The target was a metallo-beta-lactamase domain-containing protein from Pseudomonadota.

Target sequence: MPTAGFFNHLLHNAGYRAEDISIVAISHCHPDHIGNLMTSGAATFPNAEVLLGKHEYECWDRGENISDMRKPTKALFDKVVVPLHDRLRLLQPGDNLVPELTAVEAFGHSAGHFCFHLESEGQRLMLLNDTVPHYVTSFAHPQWHFSMDDNPDAAAVTRQRILDLVVAEDIPVTGFHIPFPSLGFVEKKENGFEFRAATYQFNI

Starting minibinder sequence: RNIRIKPAIAKDDDDLLDDDDDLLDIFDRILDDDDDDAVYYFIIIIDFGDDVKVAFPLSFDKKFLSPPDDDFLSDFKPP

Here is the predicted structure of the unmutated complex.
């Protein structure tokens, strides 16, 4: 199963090689975000530091009060995150991954889930990550619980806070669970929010 | 100094993406794929220049890109 070449192909389409990546940034330790950190027993990004929230790492490392649904996630964490210990850099909320890129506290979907805020030369972008798990439902009903939220009450509070922030400060957003091209703005509606795609995509 | 944001997406075992494709066209092609069990890999790279490149890797089942249906909506509920 030649999975090591898969990310080289993916990165090639973006114009890069896995060896060129200096940082891998992980918003949280759910399987869809950590599952590709190791390929055939080796680091998928061989020259990269792996940046992850300190609270996120510690909660998964301790493994206390893991739900039945998340026991496979704990097993995956032990298999792919723990062996990368020498490459880990653990972040507090507000820490910079690089000067332009900041970890934003967005706990709830997982214990130490982060958004990431990019700011350079007066332009801003918020990477929502799993703050908004679905591009229709989670904007329209930000108070609704999502079954994959580890703490649904906290996740809903955080979702509303982050969406209020990006509306108030007119920060464009992107996210992994928003349809491509997933760059745009958030509008406040009477009982929720709505995503409005921008005309420009990921190319700057 | 220019910060470049570069997304890329691919299907496992398959090359669905062309360098020349618009991301909107790629999303439509994913939705037209009749393999309901397909797994897609997504990465965002933010290139800050000066040998600093930050990657945000992700994998997901195709079904999480589809318009919501009754089975998907059962994962969401009012508090």
């Amino acid at each position: 199963m030649p999975t090591a070449g898969f990310f080289n192909h993916l990165l090639h389409n973006a114009g890069y090689r896995a060896e060129d990546i200096s940082i891998v940034a992980i918003s949280h330790c759910h399987p869809d975000h950590i599952g590709n950190l190791m390929t055939s027993g080796a680091a998928t990004f061989p020259n990269a530091e792996v940046l992850l929230g300190k609270h996120e790492y510690e909660c998964w490392d301790r493994g206390e009060n893991i739900s039945d649904m998340r026991k496979p996630t704990k097993a995956l964490f032990d298999k792919v995150v723990v062996p990368l210990h020498d490459r880990l850099r653990l972040l507090q909320p507000g820490d910079n991954l690089v000067p332009e890129l900041t970890a934003v506290e967005a706990f709830g979907h997982s214990a130490g889930h982060f958004c990431f805020h990019l700011e350079s030369e007066g332009q801003r972008l918020m990477l929502l990550n799993d703050t908004v798990p679905h591009y229709v439902t989670s904007f329209a009903h930000p108070q609704w619980h999502f079954s994959m939220d580890d703490n649904p009450d906290a996740a809903a509070v955080t979702r509303q806070r982050i969406l209020d922030l990006v509306v108030a400060e007119d920060i464009p957003v992107t996210g992994f669970h928003i349809p491509f091209p997933s760059l745009g703005f958030v509008e406040k509606k009477e009982n929720g929010f709505e995503f409005r795609a921008a005309t420009y995509q990921f190319n700057i | 100094r220019n910060i470049r944001i570069k997304p890329a997406i691919a299907k496992d075992d398959d090359d669905l993406l062309d360098d020349d494709d618009d991301l909107l066209d790629i999303f439509d092609r994913i939705l037209d794929d009749d393999d309901d069990d397909a797994v897609y890999y997504f990465i965002i790279i933010i290139d800050f220049g000066d040998d600093v490149k930050v990657a945000f890797p992700l994998s997901f089942d195709k079904k999480f890109l589809s318009p919501p249906d009754d089975d998907f909506l059962s994962d969401f509920k009012p508090p």

Every structure and outcome described here was predicted by a model, not measured in an experiment.

The first step gave the binder arginine in place of Ala8, glutamate in place of Asp47 and glutamine in place of Asp75. On the target, the old residues touched Leu10, Tyr16, and Phe146 with Ser147, respectively. Predicted binding was essentially unchanged, so the start remained the parent sequence. Arg8 also reached target Ala14, while the other two kept their hydrogen bonds, suggesting that similar polar groups could do the same job.

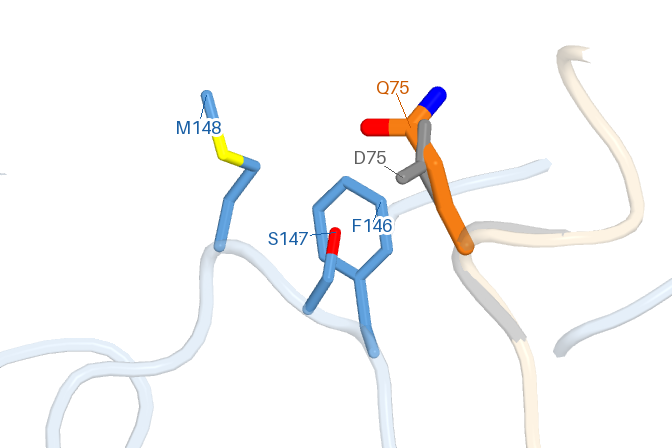
Glutamine (orange) in place of binder Asp75 (gray), with target Phe146, Ser147 and Met148 (blue). Here and below, any dashes link polar atoms that lie close in one sampled model; the discussion ignores those that don't recur across predictions.

Next came methionine in place of both Phe42 and Pro57, and leucine in place of Phe72. Phe42 had lain against target Phe176 and Phe180, Pro57 against target Phe7, Val24, Ile26 and Phe45, and Phe72 against target His134. The variant came out ahead in the prediction and became the parent sequence. Met57 met target Phe7, Asn36, Leu37 and Phe45, Met42 only grazed Phe176, and Leu72 kept its partner. Proline suits strands poorly, so replacing it may have helped, though no substitution was tested alone.

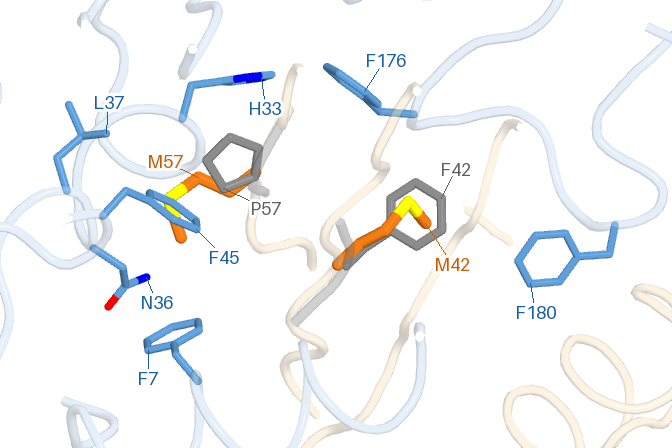
Methionine in place of binder Pro57 and Phe42, with target Phe7, Asn36, Phe45 and Phe176.

The third step put glutamate in place of Leu24, tyrosine in place of Phe27, valine in place of Lys53 and leucine in place of Asp75. The first two sat by the target's Phe180 loop, Lys53 touched target Tyr16, Asp20 and Ile21, and Asp75 touched target Phe146 and Ser147. Predicted binding was improved, and all four were carried forward. Glu24 settled against target Phe180 and Tyr27 hydrogen-bonded to target Ser182. Val53 and Leu75 kept their backbone bonds, and valine's preference for strands may have contributed.

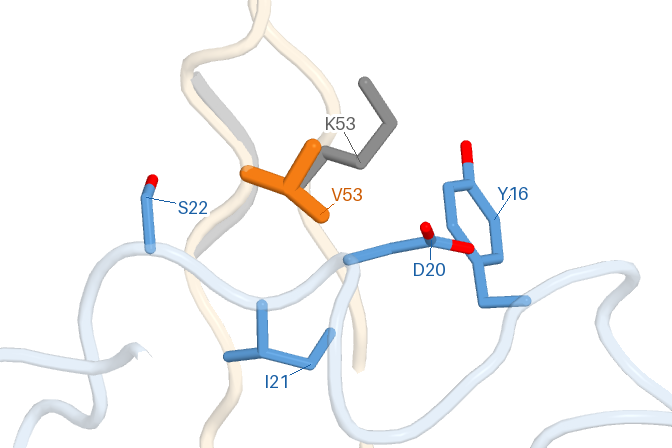
Valine in place of binder Lys53, with target Tyr16, Asp20, Ile21 and Ser22.

Valine in place of Ala8 was then combined with leucine in place of Phe48, tyrosine in place of Lys63 and glycine in place of Leu75. Phe48 had contacted target Val98, Glu100, Leu101 and Leu118; the others lay by target Leu10, His134 and Phe146, respectively. This design came out far behind in the prediction. Leu48 no longer reached the two target leucines, and Gly75 kept only its backbone bond, so lost hydrophobic contact was a plausible cause.

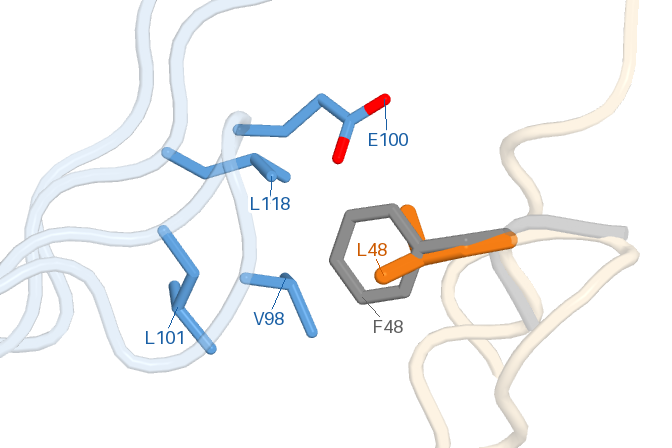
Leucine in place of binder Phe48, with target Val98, Glu100, Leu101 and Leu118.

The fifth step tried valine in place of Ile3, leucine in place of Ala10, isoleucine in place of Ala55 and arginine in place of Lys77. Ala55 had paired its backbone with target Ile23 and Ala25, while the others' target partners included Glu100, Phe6 and His145. Predicted binding was reduced. Ile55 lost that pairing and met target Phe116 and Phe176 instead, as though the larger side chain had displaced the strand.

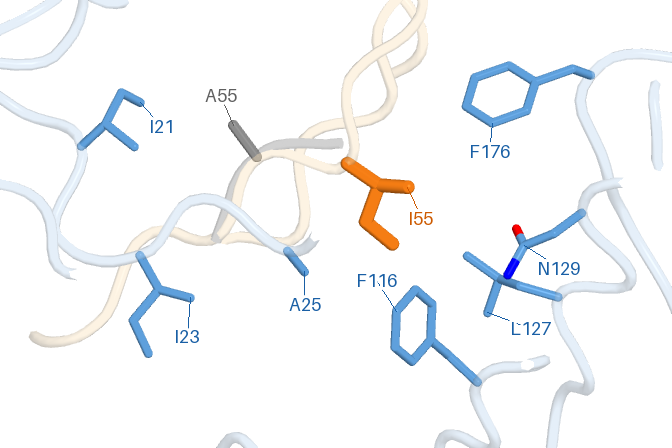
Isoleucine in place of binder Ala55, with target Ile23, Ala25, Phe116 and Phe176.

Another step placed phenylalanine in place of Tyr41, leucine in place of Pro68 and arginine in place of Leu75. Tyr41 had rested on target Pro2, Phe6 and Phe7, Pro68 on target His134, Val136 and Thr137, and Leu75 on target Phe146. In the prediction, the variant fell far behind. It could not be placed reliably on the target, leaving no contacts to explain why.

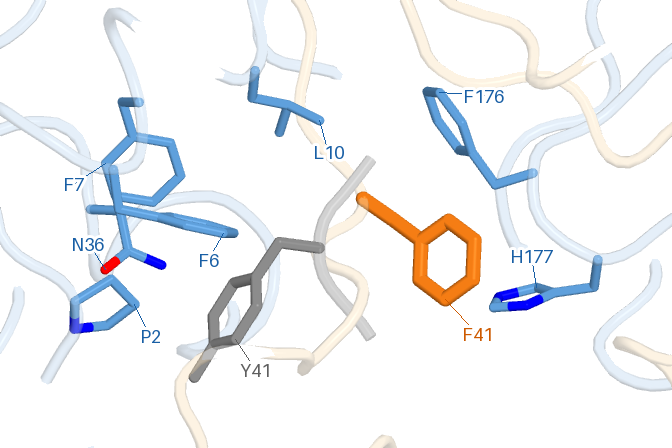
Phenylalanine in place of binder Tyr41, overlaid on the parent's pose near target Pro2, Phe6 and Phe7.

The seventh step used asparagine in place of Ile3, glutamate in place of Leu23 and methionine in place of Leu58. Their target partners had been Glu100 and Ile204, then Phe180, then His33 and Phe176. Predicted binding was greatly reduced. Met58 added target Asp32 and His177, but Asn3 made no lasting contact and Glu23 set a charge beside target Phe180. Making two hydrophobic positions polar may have outweighed any gain.

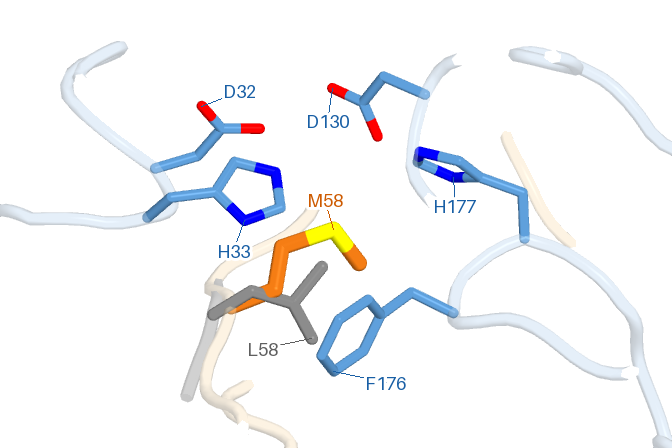
Methionine in place of binder Leu58, with target Asp32, His33, Phe176 and His177.

Histidine in place of Met57 followed, with tyrosine in place of Phe64, serine in place of Phe76 and isoleucine in place of Lys77. Met57 had touched target Phe7, Asn36 and Phe45, and Phe76 target Pro133, His134, Trp144 and Phe146. Phe64 shared target Phe146, and Lys77 bonded to the backbone of target His145. The result was a large reduction in predicted binding. The binder shifted, His57 hydrogen-bonded to target Asn129, and Ser76 and Ile77 came loose, perhaps because the tail had lost its aromatic anchor.

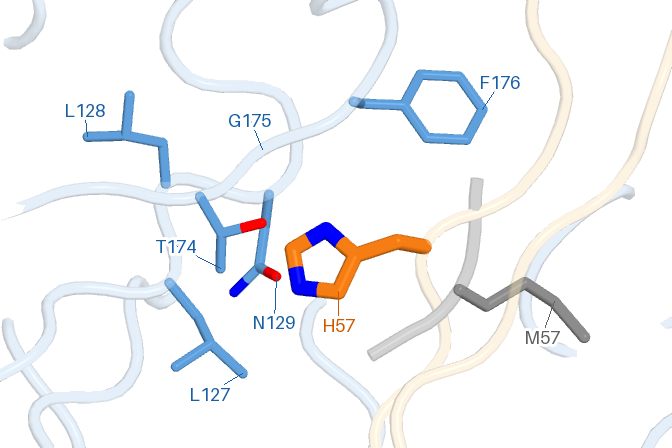
Histidine in place of binder Met57, with the parent overlaid on the new pose near target Leu127, Asn129 and Phe176.

The ninth step introduced methionine in place of Tyr27, phenylalanine in place of Ile44 and threonine in place of Phe56. Tyr27 had bonded to target Ser182, Ile44 touched target Phe176, and Phe56 lay among target Ala25, Phe116, Leu127 and Phe176. The design came out behind in the prediction. Phe44 spread over more of the target, but Met27 lost the hydrogen bond and Thr56 made only a backbone bond to target His33. Threonine was probably too small and polar for that hydrophobic patch.

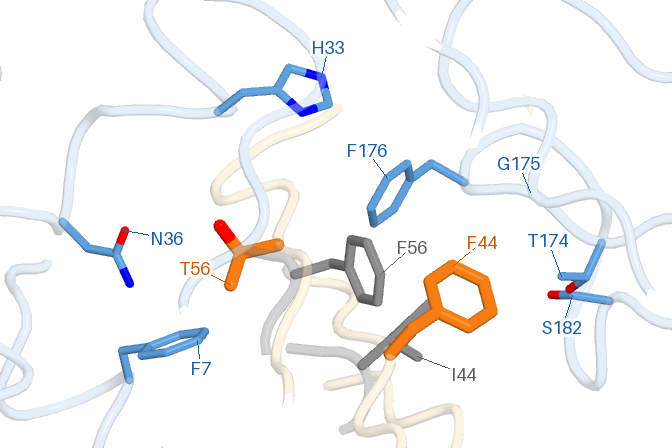
Threonine in place of binder Phe56 and phenylalanine in place of Ile44, with target His33, Phe176 and Ser182.

Then came arginine in place of both Ile44 and Ser59, leucine in place of Phe56 and serine in place of Leu58. Ile44, Phe56 and Leu58 all touched target Phe176, and Ser59 paired with the backbone of target Asp32. Predicted binding was improved, making this the parent sequence. Arg44 hydrogen-bonded to the target's Gly175 backbone and to Ser182, which binder Tyr27 released. Leu56 held target Phe116, Leu127 and Phe176, Ser58 stayed by Phe176, and Arg59 lay against the acidic Asp32. New polar contacts around a preserved hydrophobic patch may explain the joint gain.

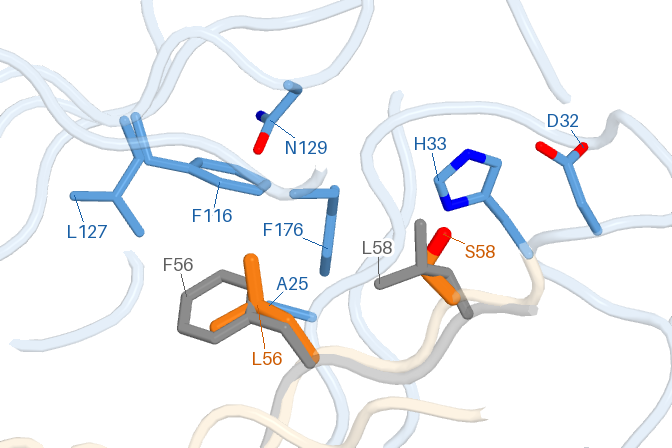
Leucine in place of binder Phe56 and serine in place of Leu58, with target His33, Phe116, Leu127 and Phe176.

The eleventh step put phenylalanine in place of both Asp19 and Leu23, isoleucine in place of Leu72 and glutamine in place of Leu75. These had lain by target Asn13, Phe180, His134 and Phe146, respectively. The variant came out behind the parent sequence in the prediction. The new residues kept those partners, so local contacts explained little, although binder Phe60 and Phe64 both lost target His177.

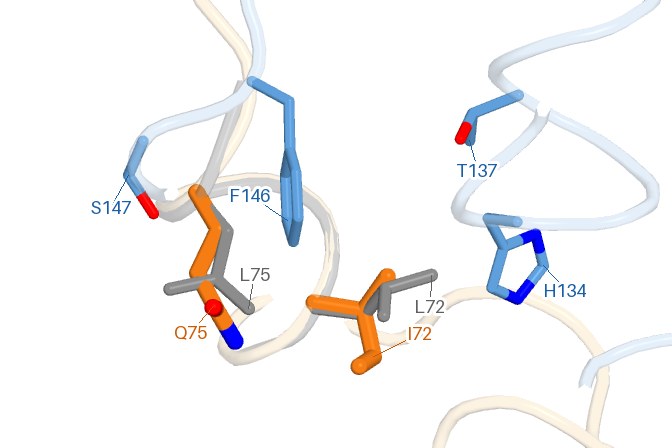
Glutamine in place of binder Leu75 and isoleucine in place of Leu72, with target His134, Phe146 and Ser147.

Glycine in place of Asp14 was tried with valine in place of Ala55 and leucine in place of Lys63. Only Ala55 had been firmly engaged, with target Ile21, Ile23 and Ala25. Predicted binding was reduced. Like isoleucine earlier, Val55 gave up the backbone pairing for target Phe116 and Phe176, suggesting that even modest bulk fitted poorly.

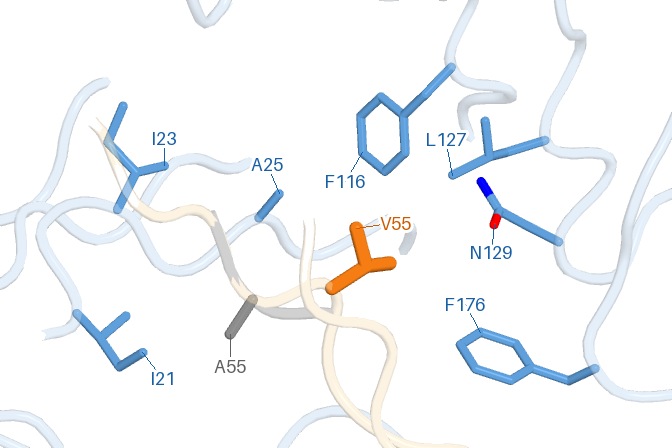
Valine in place of binder Ala55, with target Ile21, Ile23, Ala25 and Phe116.

The thirteenth step combined arginine in place of Lys6, proline in place of Leu65, isoleucine in place of Leu72 and glycine in place of Phe76. Lys6 had brushed target Ala14 and Tyr16, Leu65 touched target His177 and Ile178, and the other two shared target His134, with Phe76 extending to Trp144 and Phe146. The prediction put this variant far behind. No dependable binding arrangement emerged, so the loss of two large hydrophobic side chains was only a possible explanation.

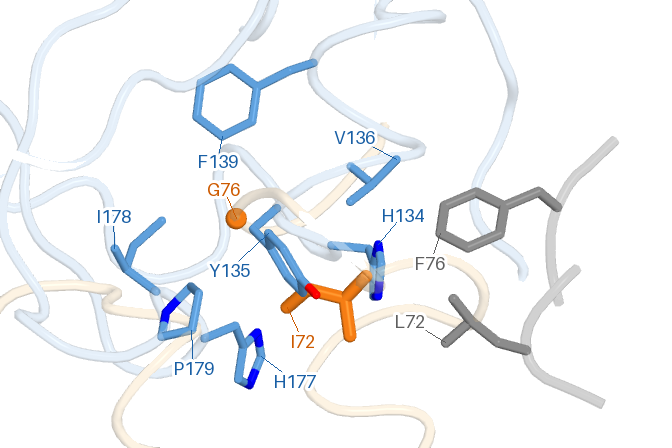
Glycine in place of binder Phe76 and isoleucine in place of Leu72, overlaid on the parent's pose near target His134, Tyr135 and Val136.

The following step set phenylalanine in place of both Glu24 and Tyr27, valine in place of Phe48 and proline in place of Met57. The first two had touched target Phe180, Phe48 reached target Leu101 and Leu118, and Met57 had a backbone bond to target His33. Predicted binding was sharply reduced. Val48 lost both leucines, while Pro57 lost that bond along with target Phe7, Asn36 and Phe45. Either substitution could have been costly.

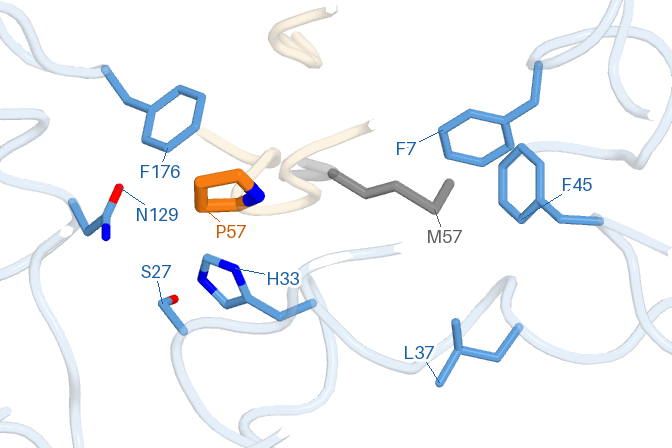
Proline in place of binder Met57, with target Phe7, His33, Phe45 and Phe176.

The fifteenth step brought isoleucine in place of Ala10, leucine in place of Tyr27 and tyrosine in place of Phe64. Ala10 had touched target Phe6, Tyr27 target Pro179 and Phe180, and Phe64 target Phe146 and His177. The design came out far behind in the prediction. Ile10 added target Leu10, Tyr64 kept its partners and Leu27 lost target Pro179. Even with some losses elsewhere, these changes did not readily explain so large a drop.

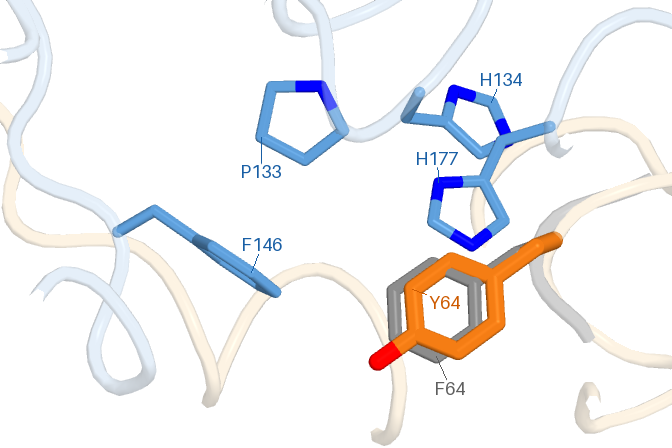
Tyrosine in place of binder Phe64, with target Pro133, His134, Phe146 and His177.

Arginine in place of Ala55 came next, with aspartate in place of both Leu72 and Pro78. Ala55 had paired with target Ile23 and Ala25, Leu72 touched target His134, and Pro78 target Trp144. Predicted binding was greatly reduced. Arg55 hydrogen-bonded to target Asn129 but lost the strand pairing, and Asp72 disengaged. Bulk at binder position 55 again seemed a likely contributor.

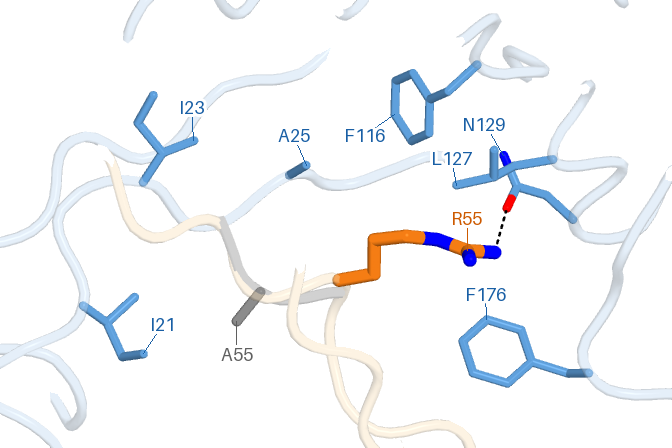
Arginine in place of binder Ala55, with target Ile23, Ala25, Leu127, Asn129 and Phe176.

The best design carried the substitutions from the second, third and tenth steps, and came out far ahead of the start in the prediction.

Final sequence: RNIRIKPAIAKDDDDLLDDDDDLEDIYDRILDDDDDDAVYYMIRIIDFGDDVVVALMSRFDKKFLSPPDDDLLSLFKPP

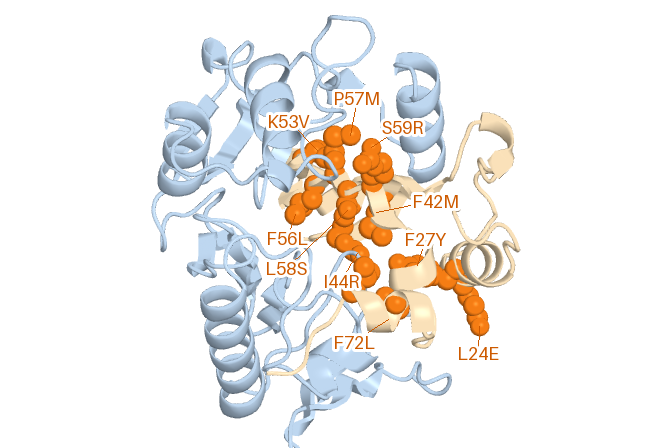
The final complex, with the target pale blue, the binder pale orange and side chains that differ from the start as orange spheres.

The predictions favored a binder whose strand at positions 53 to 55 paired with the target backbone from Ser22 to Ala25, with a small alanine at 55. Around that strand they favored hydrophobic side chains: phenylalanine at 48 to reach target Leu101 and Leu118, leucine or phenylalanine at 56 for target Phe116, Leu127 and Phe176, and methionine at 57 for target Phe7 and Phe45. The leading designs also kept an aromatic ring at 27 beside target Pro179 and Phe180, and phenylalanine at 76 against target Trp144 and Phe146. Arginine was accommodated at 44 and 59, where the target offered oxygen atoms or an acidic side chain.

Because substitutions always came in groups, these preferences remained inferences. The predictions went against designs that enlarged binder position 55, shrank 48 or 76, put threonine at 56, or placed proline or histidine at 57. Extra contacts did not rescue predicted binding when the strand pairing or a hydrophobic anchor was lost.